# Fitting a nanobody to a bacterial NIPSNAP protein

A tryptophan on one helix of the target, a bacterial NIPSNAP domain-containing protein, lay within reach of all three binding loops (CDRs) of the starting nanobody. Nearby were glutamates on the same helix and a hydrophobic pocket formed by helices and strands.

Target sequence: MIIERLTFHVKYGQGDALLGVIREFSKKFASELTGSNNGFRVCTDQTGPMFTVTWDTEFPNLKTWADFEEKSQSVFAREDWQAWFAKMQPLVERGERQLLSVVDM

Starting nanobody: QVQLQESGGGLVQAGGSLRLSCAASGNLFNVLLMGWYRQAPGKEREFVAGILRRGSTIYADSVKGRFTISRDNAKNTVYLQMNSLKPEDTAVYYCAVLKRDPDNPFRSYFYWGQGTQVTVSS

In silico complex, binder last:
Amino acid sequence: MIIERLTFHVKYGQGDALLGVIREFSKKFASELTGSNNGFRVCTDQTGPMFTVTWDTEFPNLKTWADFEEKSQSVFAREDWQAWFAKMQPLVERGERQLLSVVDM
Amino acid sequence: QVQLQESGGGLVQAGGSLRLSCAASGNLFNVLLMGWYRQAPGKEREFVAGILRRGSTIYADSVKGRFTISRDNAKNTVYLQMNSLKPEDTAVYYCAVLKRDPDNPFRSYFYWGQGTQVTVSS
Repeated sequence: MIIERLTFHVKYGQGDALLGVIREFSKKFASELTGSNNGFRVCTDQTGPMFTVTWDTEFPNLKTWADFEEKSQSVFAREDWQAWFAKMQPLVERGERQLLSVVDM
Repeated sequence: QVQLQESGGGLVQAGGSLRLSCAASGNLFNVLLMGWYRQAPGKEREFVAGILRRGSTIYADSVKGRFTISRDNAKNTVYLQMNSLKPEDTAVYYCAVLKRDPDNPFRSYFYWGQGTQVTVSS
């Protein structure tokens, strides 16, 4: 199993605003990109750096992730996605993106 | 900008082999994946094989065990060794680079070669 993790380092006091913008994404784009599954999880950090939000998306394997990356390019080029991104961008100081392999224990 | 030059396509009989090469040049910072997609007439482009930044390889089920991807980091070149070719492998093969946007870590872009024709006759 593969997890793509987005980490948002949010501007002071903007955590709730970012969560609202992420919920808007779920309404507008998630079903189009993922076929209406809820295969993602959004978390806030309870003990680490303040104003940190993580957004994890699960994939069965690396091939499924590679297929998703190629198919999603047309969505990310659209004006409605760009308008959504423009709402999100000023709330965030910096972001990180990781591709993680889940180790079976 | 990333520029990709494919070579090694051609006509081959079923059961034969070909080796594709793709030389990458330009700004290669933040490359996440280098690999191959293919498109047969009337079909959507499909993933064939890829190699991730840290060296992990990925294969489509239809080519697993027959195709091998490799990389020469000194030459910024990826290779696709295609063995036991079948008529179903006939397609235009595109070299692909997936690169993270340096100004937006949440966005990535594909860069594509012009494609090389592989034709497998029965």

The structures and effects on binding described here were computed, and are presumably sensible estimates rather than measurements. Numbering is sequential along each chain and follows no antibody scheme.

That tryptophan was the target's W65. The binder's framework residues Y37, F47 and W112 rested against the same helix, while CDR3 reached into the pocket. Each design was made from, and compared with, the best one so far, called the reference.

## The helical face and the neighboring pocket

The first mutation was L to Y at position 52, in CDR2, where leucine rested against target L62 and W65. It was predicted to impair binding, and no reliable bound arrangement emerged. The larger, more rigid tyrosine may have fitted this hydrophobic patch poorly.

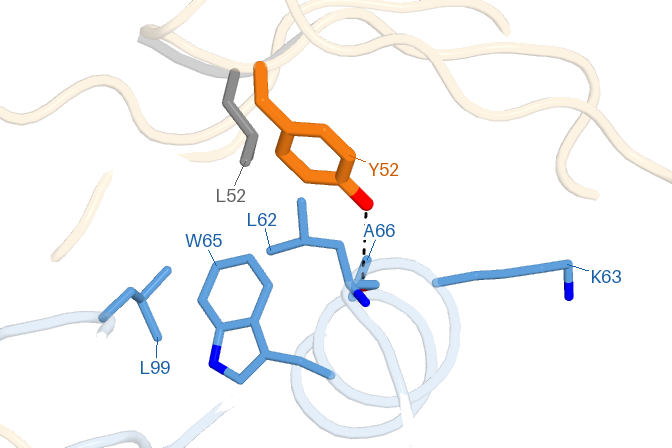
L to Y at position 52, with the old side chain in gray, the new one in orange, and target residues including L62, W65 and L99 in blue. Only one of the repeated predictions is pictured each time, with dashes for its possible hydrogen bonds; the text counts only contacts that most of the models share.

In CDR1, L to A at position 33 shortened a side chain that only grazed target W65. The modelled interaction got weaker, and the nanobody's placement became uncertain. So light a contact hardly explained the loss, though the leucine may have supported the neighboring loops.

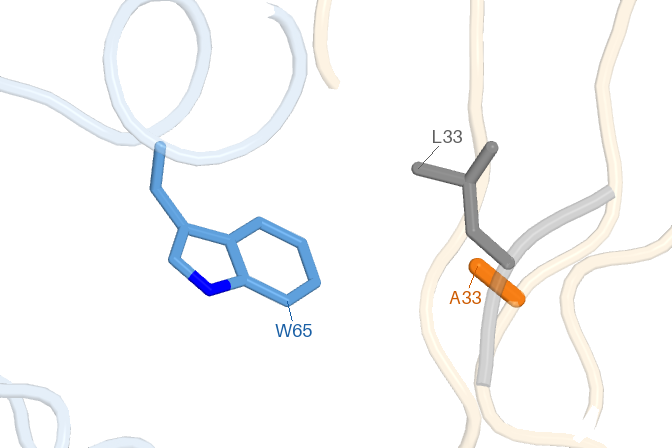
L to A at position 33, beside target W65.

F to L at position 106 changed the CDR3 residue that sat in the pocket against target L6, F8, M88 and G95. Predicted binding stayed about the same, and the reference was kept. Leucine gave up G95 but reached target W55 and W84, suggesting that the pocket did not require an aromatic ring.

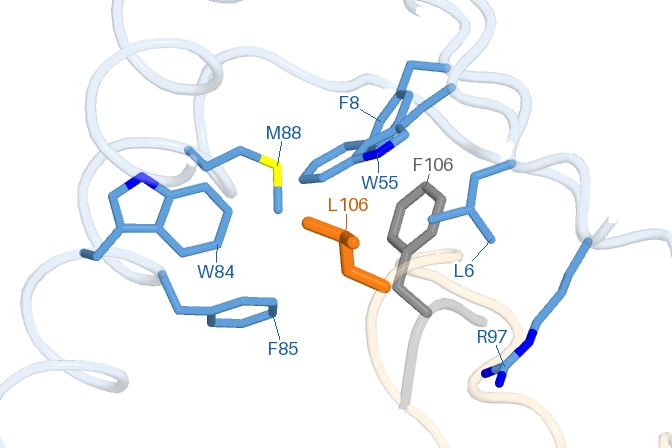
F to L at position 106, among target L6, F8, W55, W84 and M88.

One design combined L to M at position 33, F to H at position 106 and S to Y at position 108. In the reference, L33 brushed target W65, F106 occupied the pocket, and S108 hydrogen-bonded to target R97 and, through its backbone, Q73. The design was expected to be a weaker binder and could not be placed with confidence. Burying a polar histidine was one plausible cost, but the mutations' effects could not be separated.

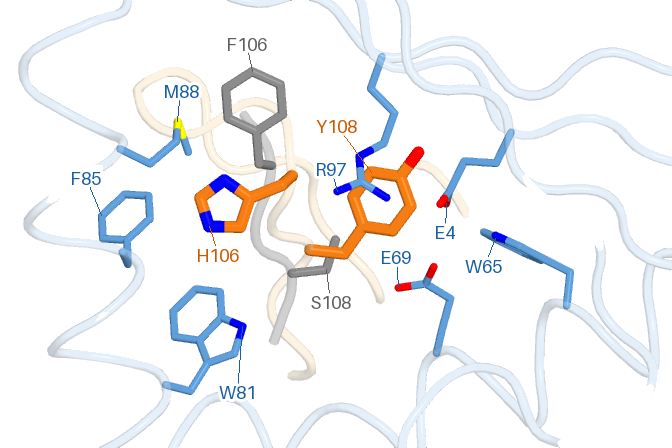
F to H at position 106 and S to Y at position 108, with target E69, W81, F85, M88 and R97.

L to R at position 52 replaced the leucine lying on target L62 and W65 with a long, charged side chain. The mutation was computed to be unfavorable and left no dependable model of the complex. A nonpolar patch probably offered little to compensate for taking arginine out of water.

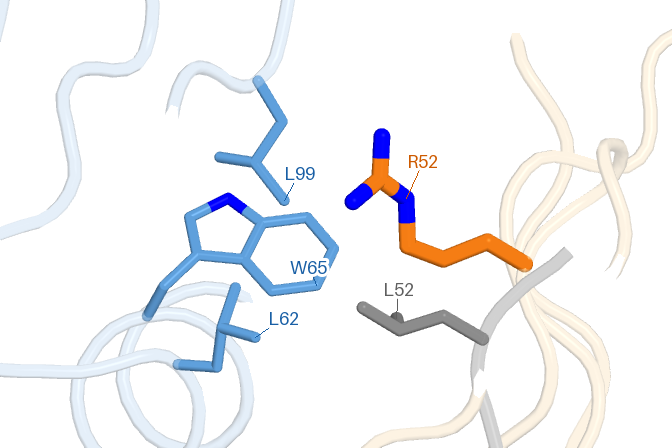
L to R at position 52, near target L62, W65 and L99.

F to V at position 110 removed a CDR3 ring that lay across target E69, E70 and Q73. This was predicted to impair binding, and the binding geometry became unclear. Even polar side chains have nonpolar stems, which a broad ring could presumably cover better than valine.

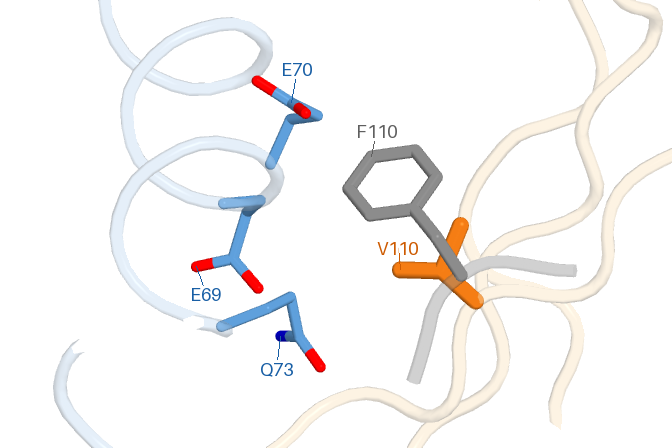
F to V at position 110, facing target E69, E70 and Q73.

## CDR3 along the target's strands

D to S at position 103 altered a CDR3 residue with no persistent target contact. The modelled interaction got stronger, and this design became the reference. Serine made no lasting contact either, so the contacts did not explain the gain.

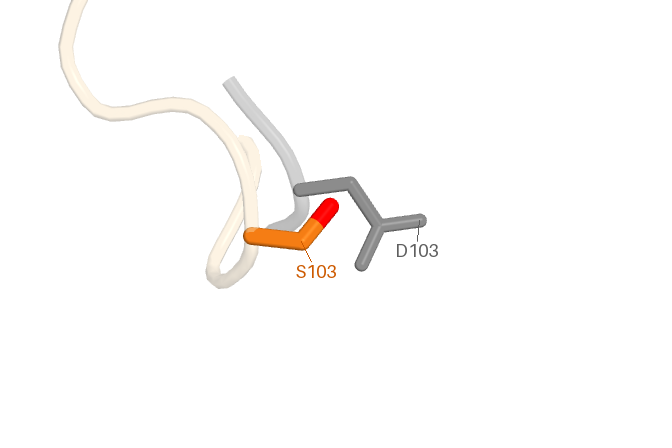
D to S at position 103, with no target residue near enough to be drawn.

Next came S to A at position 108, whose serine had hydrogen bonds to target Q73 and R97. The design was expected to be a weaker binder, with no well-defined position on the target. Alanine lacks a hydroxyl, so the loss of side-chain hydrogen bonding was a likely cause.

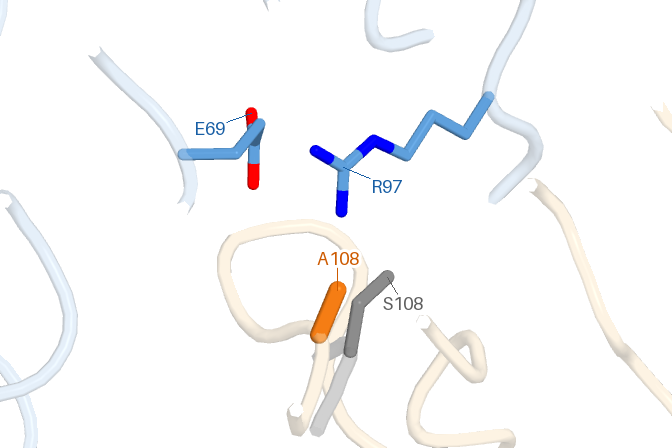
S to A at position 108, near target E69 and R97.

R to D at position 100 reversed the charge of a CDR3 residue that had no steady partner on the target. It was predicted to improve binding greatly and was carried into the reference. The aspartate formed a salt bridge with target R97, plausibly turning repulsion into attraction. Binder P102 also gained a backbone hydrogen bond to target G95, and binder L32 met target W65, while binder S108 lost its bonds to Q73 and R97.

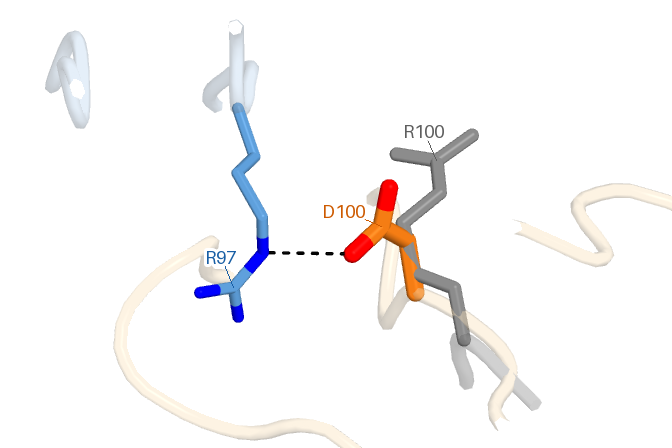
R to D at position 100, beside target R97.

D to E at position 100 lengthened the side chain paired with target R97. The computed effect was roughly neutral, and aspartate stayed. The salt bridge survived, although binder P102 lost its bond to target G95 and binder S108 regained one to target Q73. Charge seemed to matter more than exact length.

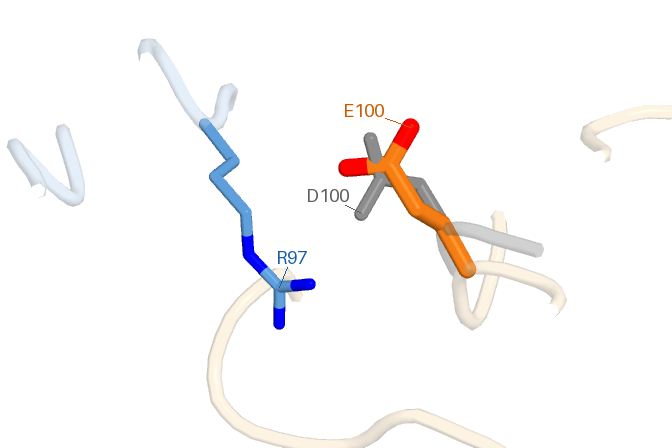
D to E at position 100, beside target R97.

P to T at position 102 replaced the proline whose backbone bonded to that of target G95. The modelled interaction was essentially unchanged, so the reference stood. Threonine held no steady contact, suggesting that this hydrogen bond was dispensable.

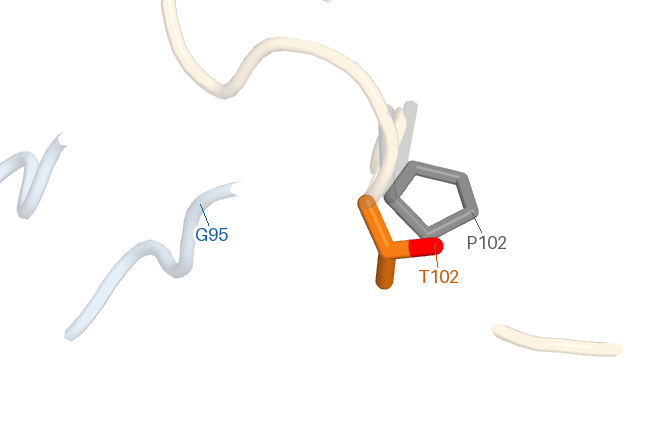
P to T at position 102, near target G95.

D to S at position 100 put a neutral residue in place of the salt-bridge partner of target R97. The mutation was computed to be unfavorable. Serine still touched R97 but could not pair with its charge, and several other CDR3 contacts shifted. Together with the arginine and glutamate results, this pointed to a preference for negative charge.

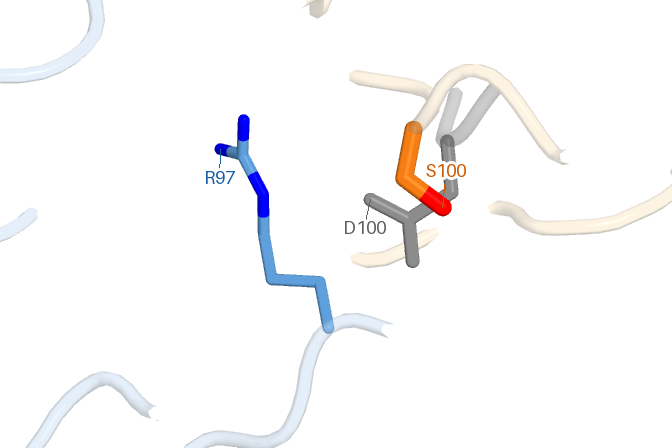
D to S at position 100, beside target R97.

## The pocket and the CDR2 patch

F to L at position 106 was tried again in the current reference, where the ring touched target L6, F8, F25, W55, W81, W84, F85 and M88. Predicted binding hardly moved, and the mutation was not kept. Leucine lost L6, F25 and W81 but retained the rest, apparently enough to serve the pocket.

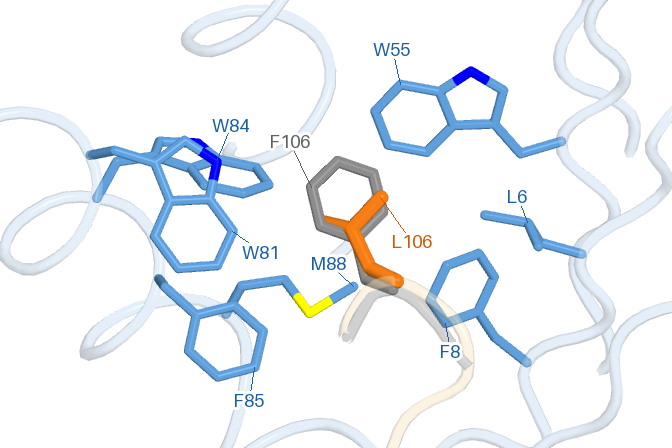
F to L at position 106, among target F8, W55, W81, W84, F85 and M88.

L to T at position 52 changed a leucine that now contacted target L99 as well as L62 and W65. The modelled interaction got much weaker. Threonine only skimmed L62, and was probably too short and polar to cover the patch.

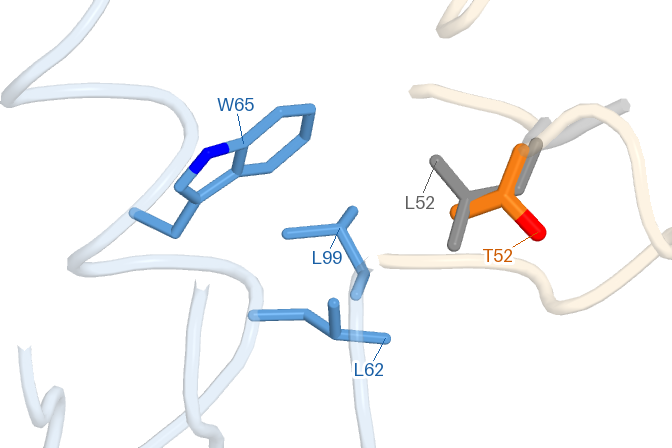
L to T at position 52, facing target L62, W65 and L99.

Another design joined L to D at position 98, F to V at position 106 and S to T at position 108. Beforehand, L98 lay against target W65 and E69, F106 filled the pocket, and S108 hydrogen-bonded to target E69. The design was expected to be a stronger binder and became the reference.

Valine kept most of the pocket contacts, threonine bonded to both E69 and Q73, and binder R107 gained contact with target F76 and a backbone hydrogen bond to target R97. The new aspartate, however, sat near the like charge of E69. No single mutation could be credited, and gains elsewhere may have hidden a cost at position 98.

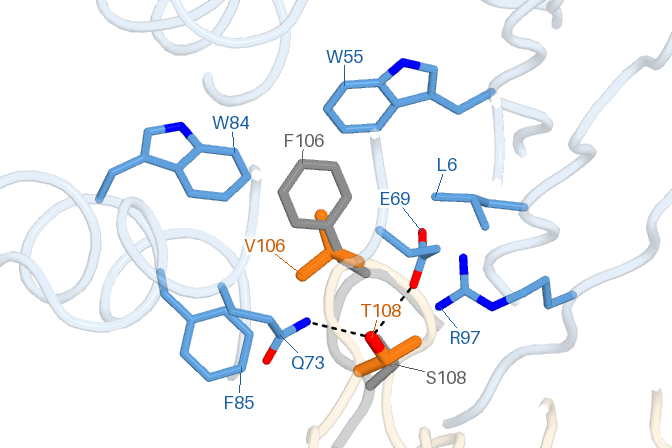
F to V at position 106 and S to T at position 108, with target W55, E69, Q73, W84 and F85.

In CDR2, S to V at position 56 replaced a serine with no consistent target contact. It was predicted to improve binding and joined the reference. Valine only brushed target L62, but in the framework, D61 gained a salt bridge to target K63 and F47 met target D67. A small shift in how the nanobody sat on the helix may have been responsible.

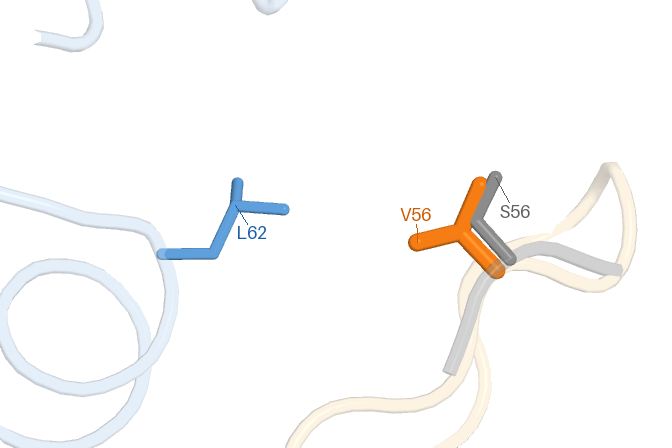
S to V at position 56, near target L62.

## The CDR3 tip and the pocket rim

R to Y at position 107 replaced an arginine that leaned on target F76 and W81 and bonded through its backbone to target R97. The mutation was computed to be strongly unfavorable. Tyrosine kept those aromatic neighbors and added target F85, but the bond to R97 disappeared, as did backbone hydrogen bonds to target K71 and Q73. The ring may have displaced the loop at the expense of its hydrogen bonding.

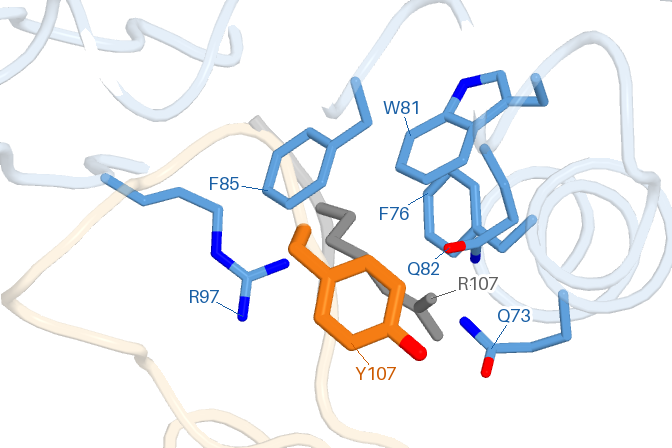
R to Y at position 107, with target F76, W81, F85 and R97.

S to Y at position 103, V to I at position 106 and R to T at position 107 were made together. S103 had lightly touched target V92 through G95, V106 had sat in the pocket, and R107 had contacted target F76, W81 and R97. The design was expected to be a much weaker binder. Tyrosine remained peripheral and isoleucine stayed in the pocket, while threonine lost F76 and the bond to R97. This echoed the previous design and cast suspicion on position 107 without isolating it.

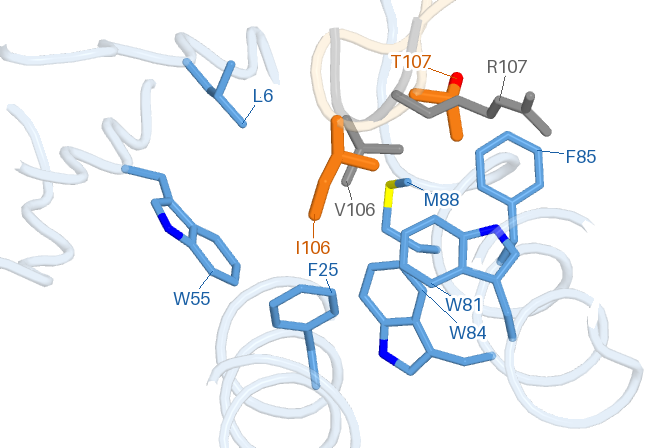
V to I at position 106 and R to T at position 107, among target W55, W81, W84, F85 and M88.

L to I at position 33 was combined with L to Q at position 52 and P to S at position 105. L33 had grazed target W65 and A66, and L52 had covered target L62, W65 and L99. P105 had nestled against target L6, F8, G95 and E96, with a backbone hydrogen bond to R97. The combination was predicted to impair binding severely, and no trustworthy complex emerged. Making two nonpolar contact residues polar was a likely cause, though each mutation's share was unknown.

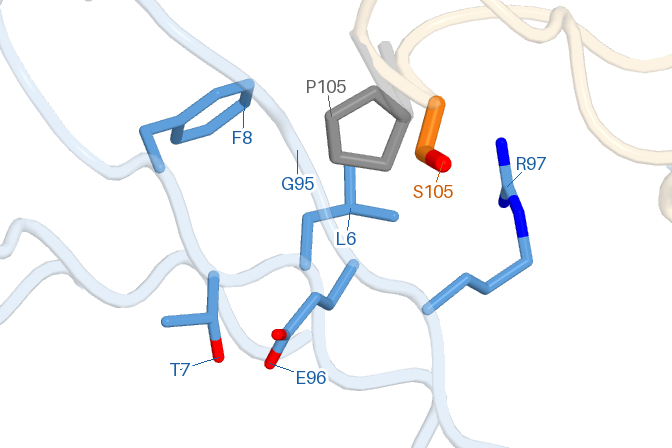
P to S at position 105, against target L6, F8, G95, E96 and R97.

## The whole interface

The best design carried S to V at position 56, L to D at position 98, R to D at position 100, D to S at position 103, F to V at position 106 and S to T at position 108. It was expected to be a far stronger binder than the starting nanobody, and its interface was modelled with confidence.

Final nanobody: QVQLQESGGGLVQAGGSLRLSCAASGNLFNVLLMGWYRQAPGKEREFVAGILRRGVTIYADSVKGRFTISRDNAKNTVYLQMNSLKPEDTAVYYCAVDKDDPSNPVRTYFYWGQGTQVTVSS

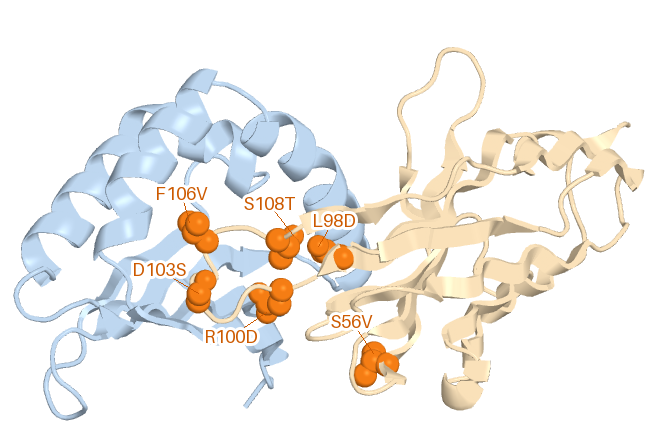
The final complex, with the target in pale blue, the binder in pale orange, and side chains that differ from the start as orange spheres.

On the strand side, the predictions favored a negative charge, D or E, at binder position 100 opposite target R97. The pocket accepted a hydrophobic residue at binder position 106, whether F, L or, alongside other mutations, V. Around it, the favored loop had S103, the original P105, R107 against target F76 and W81, and a small hydroxyl-bearing residue at position 108.

On the helix, the predictions favored binder L52 against target L62, W65 and L99, with V56 and L33 at the edge of the contact, and binder F110 across target E69, E70 and Q73. Framework R45 and D61 formed salt bridges with target E70 and K63, although neither was tested by mutation.

By the same predictions, the things to avoid were bulky, charged or polar replacements at binder position 52, smaller side chains at 33 and 110, loss of the negative charge at 100 or the hydroxyl at 108, and replacement of the arginine at 107.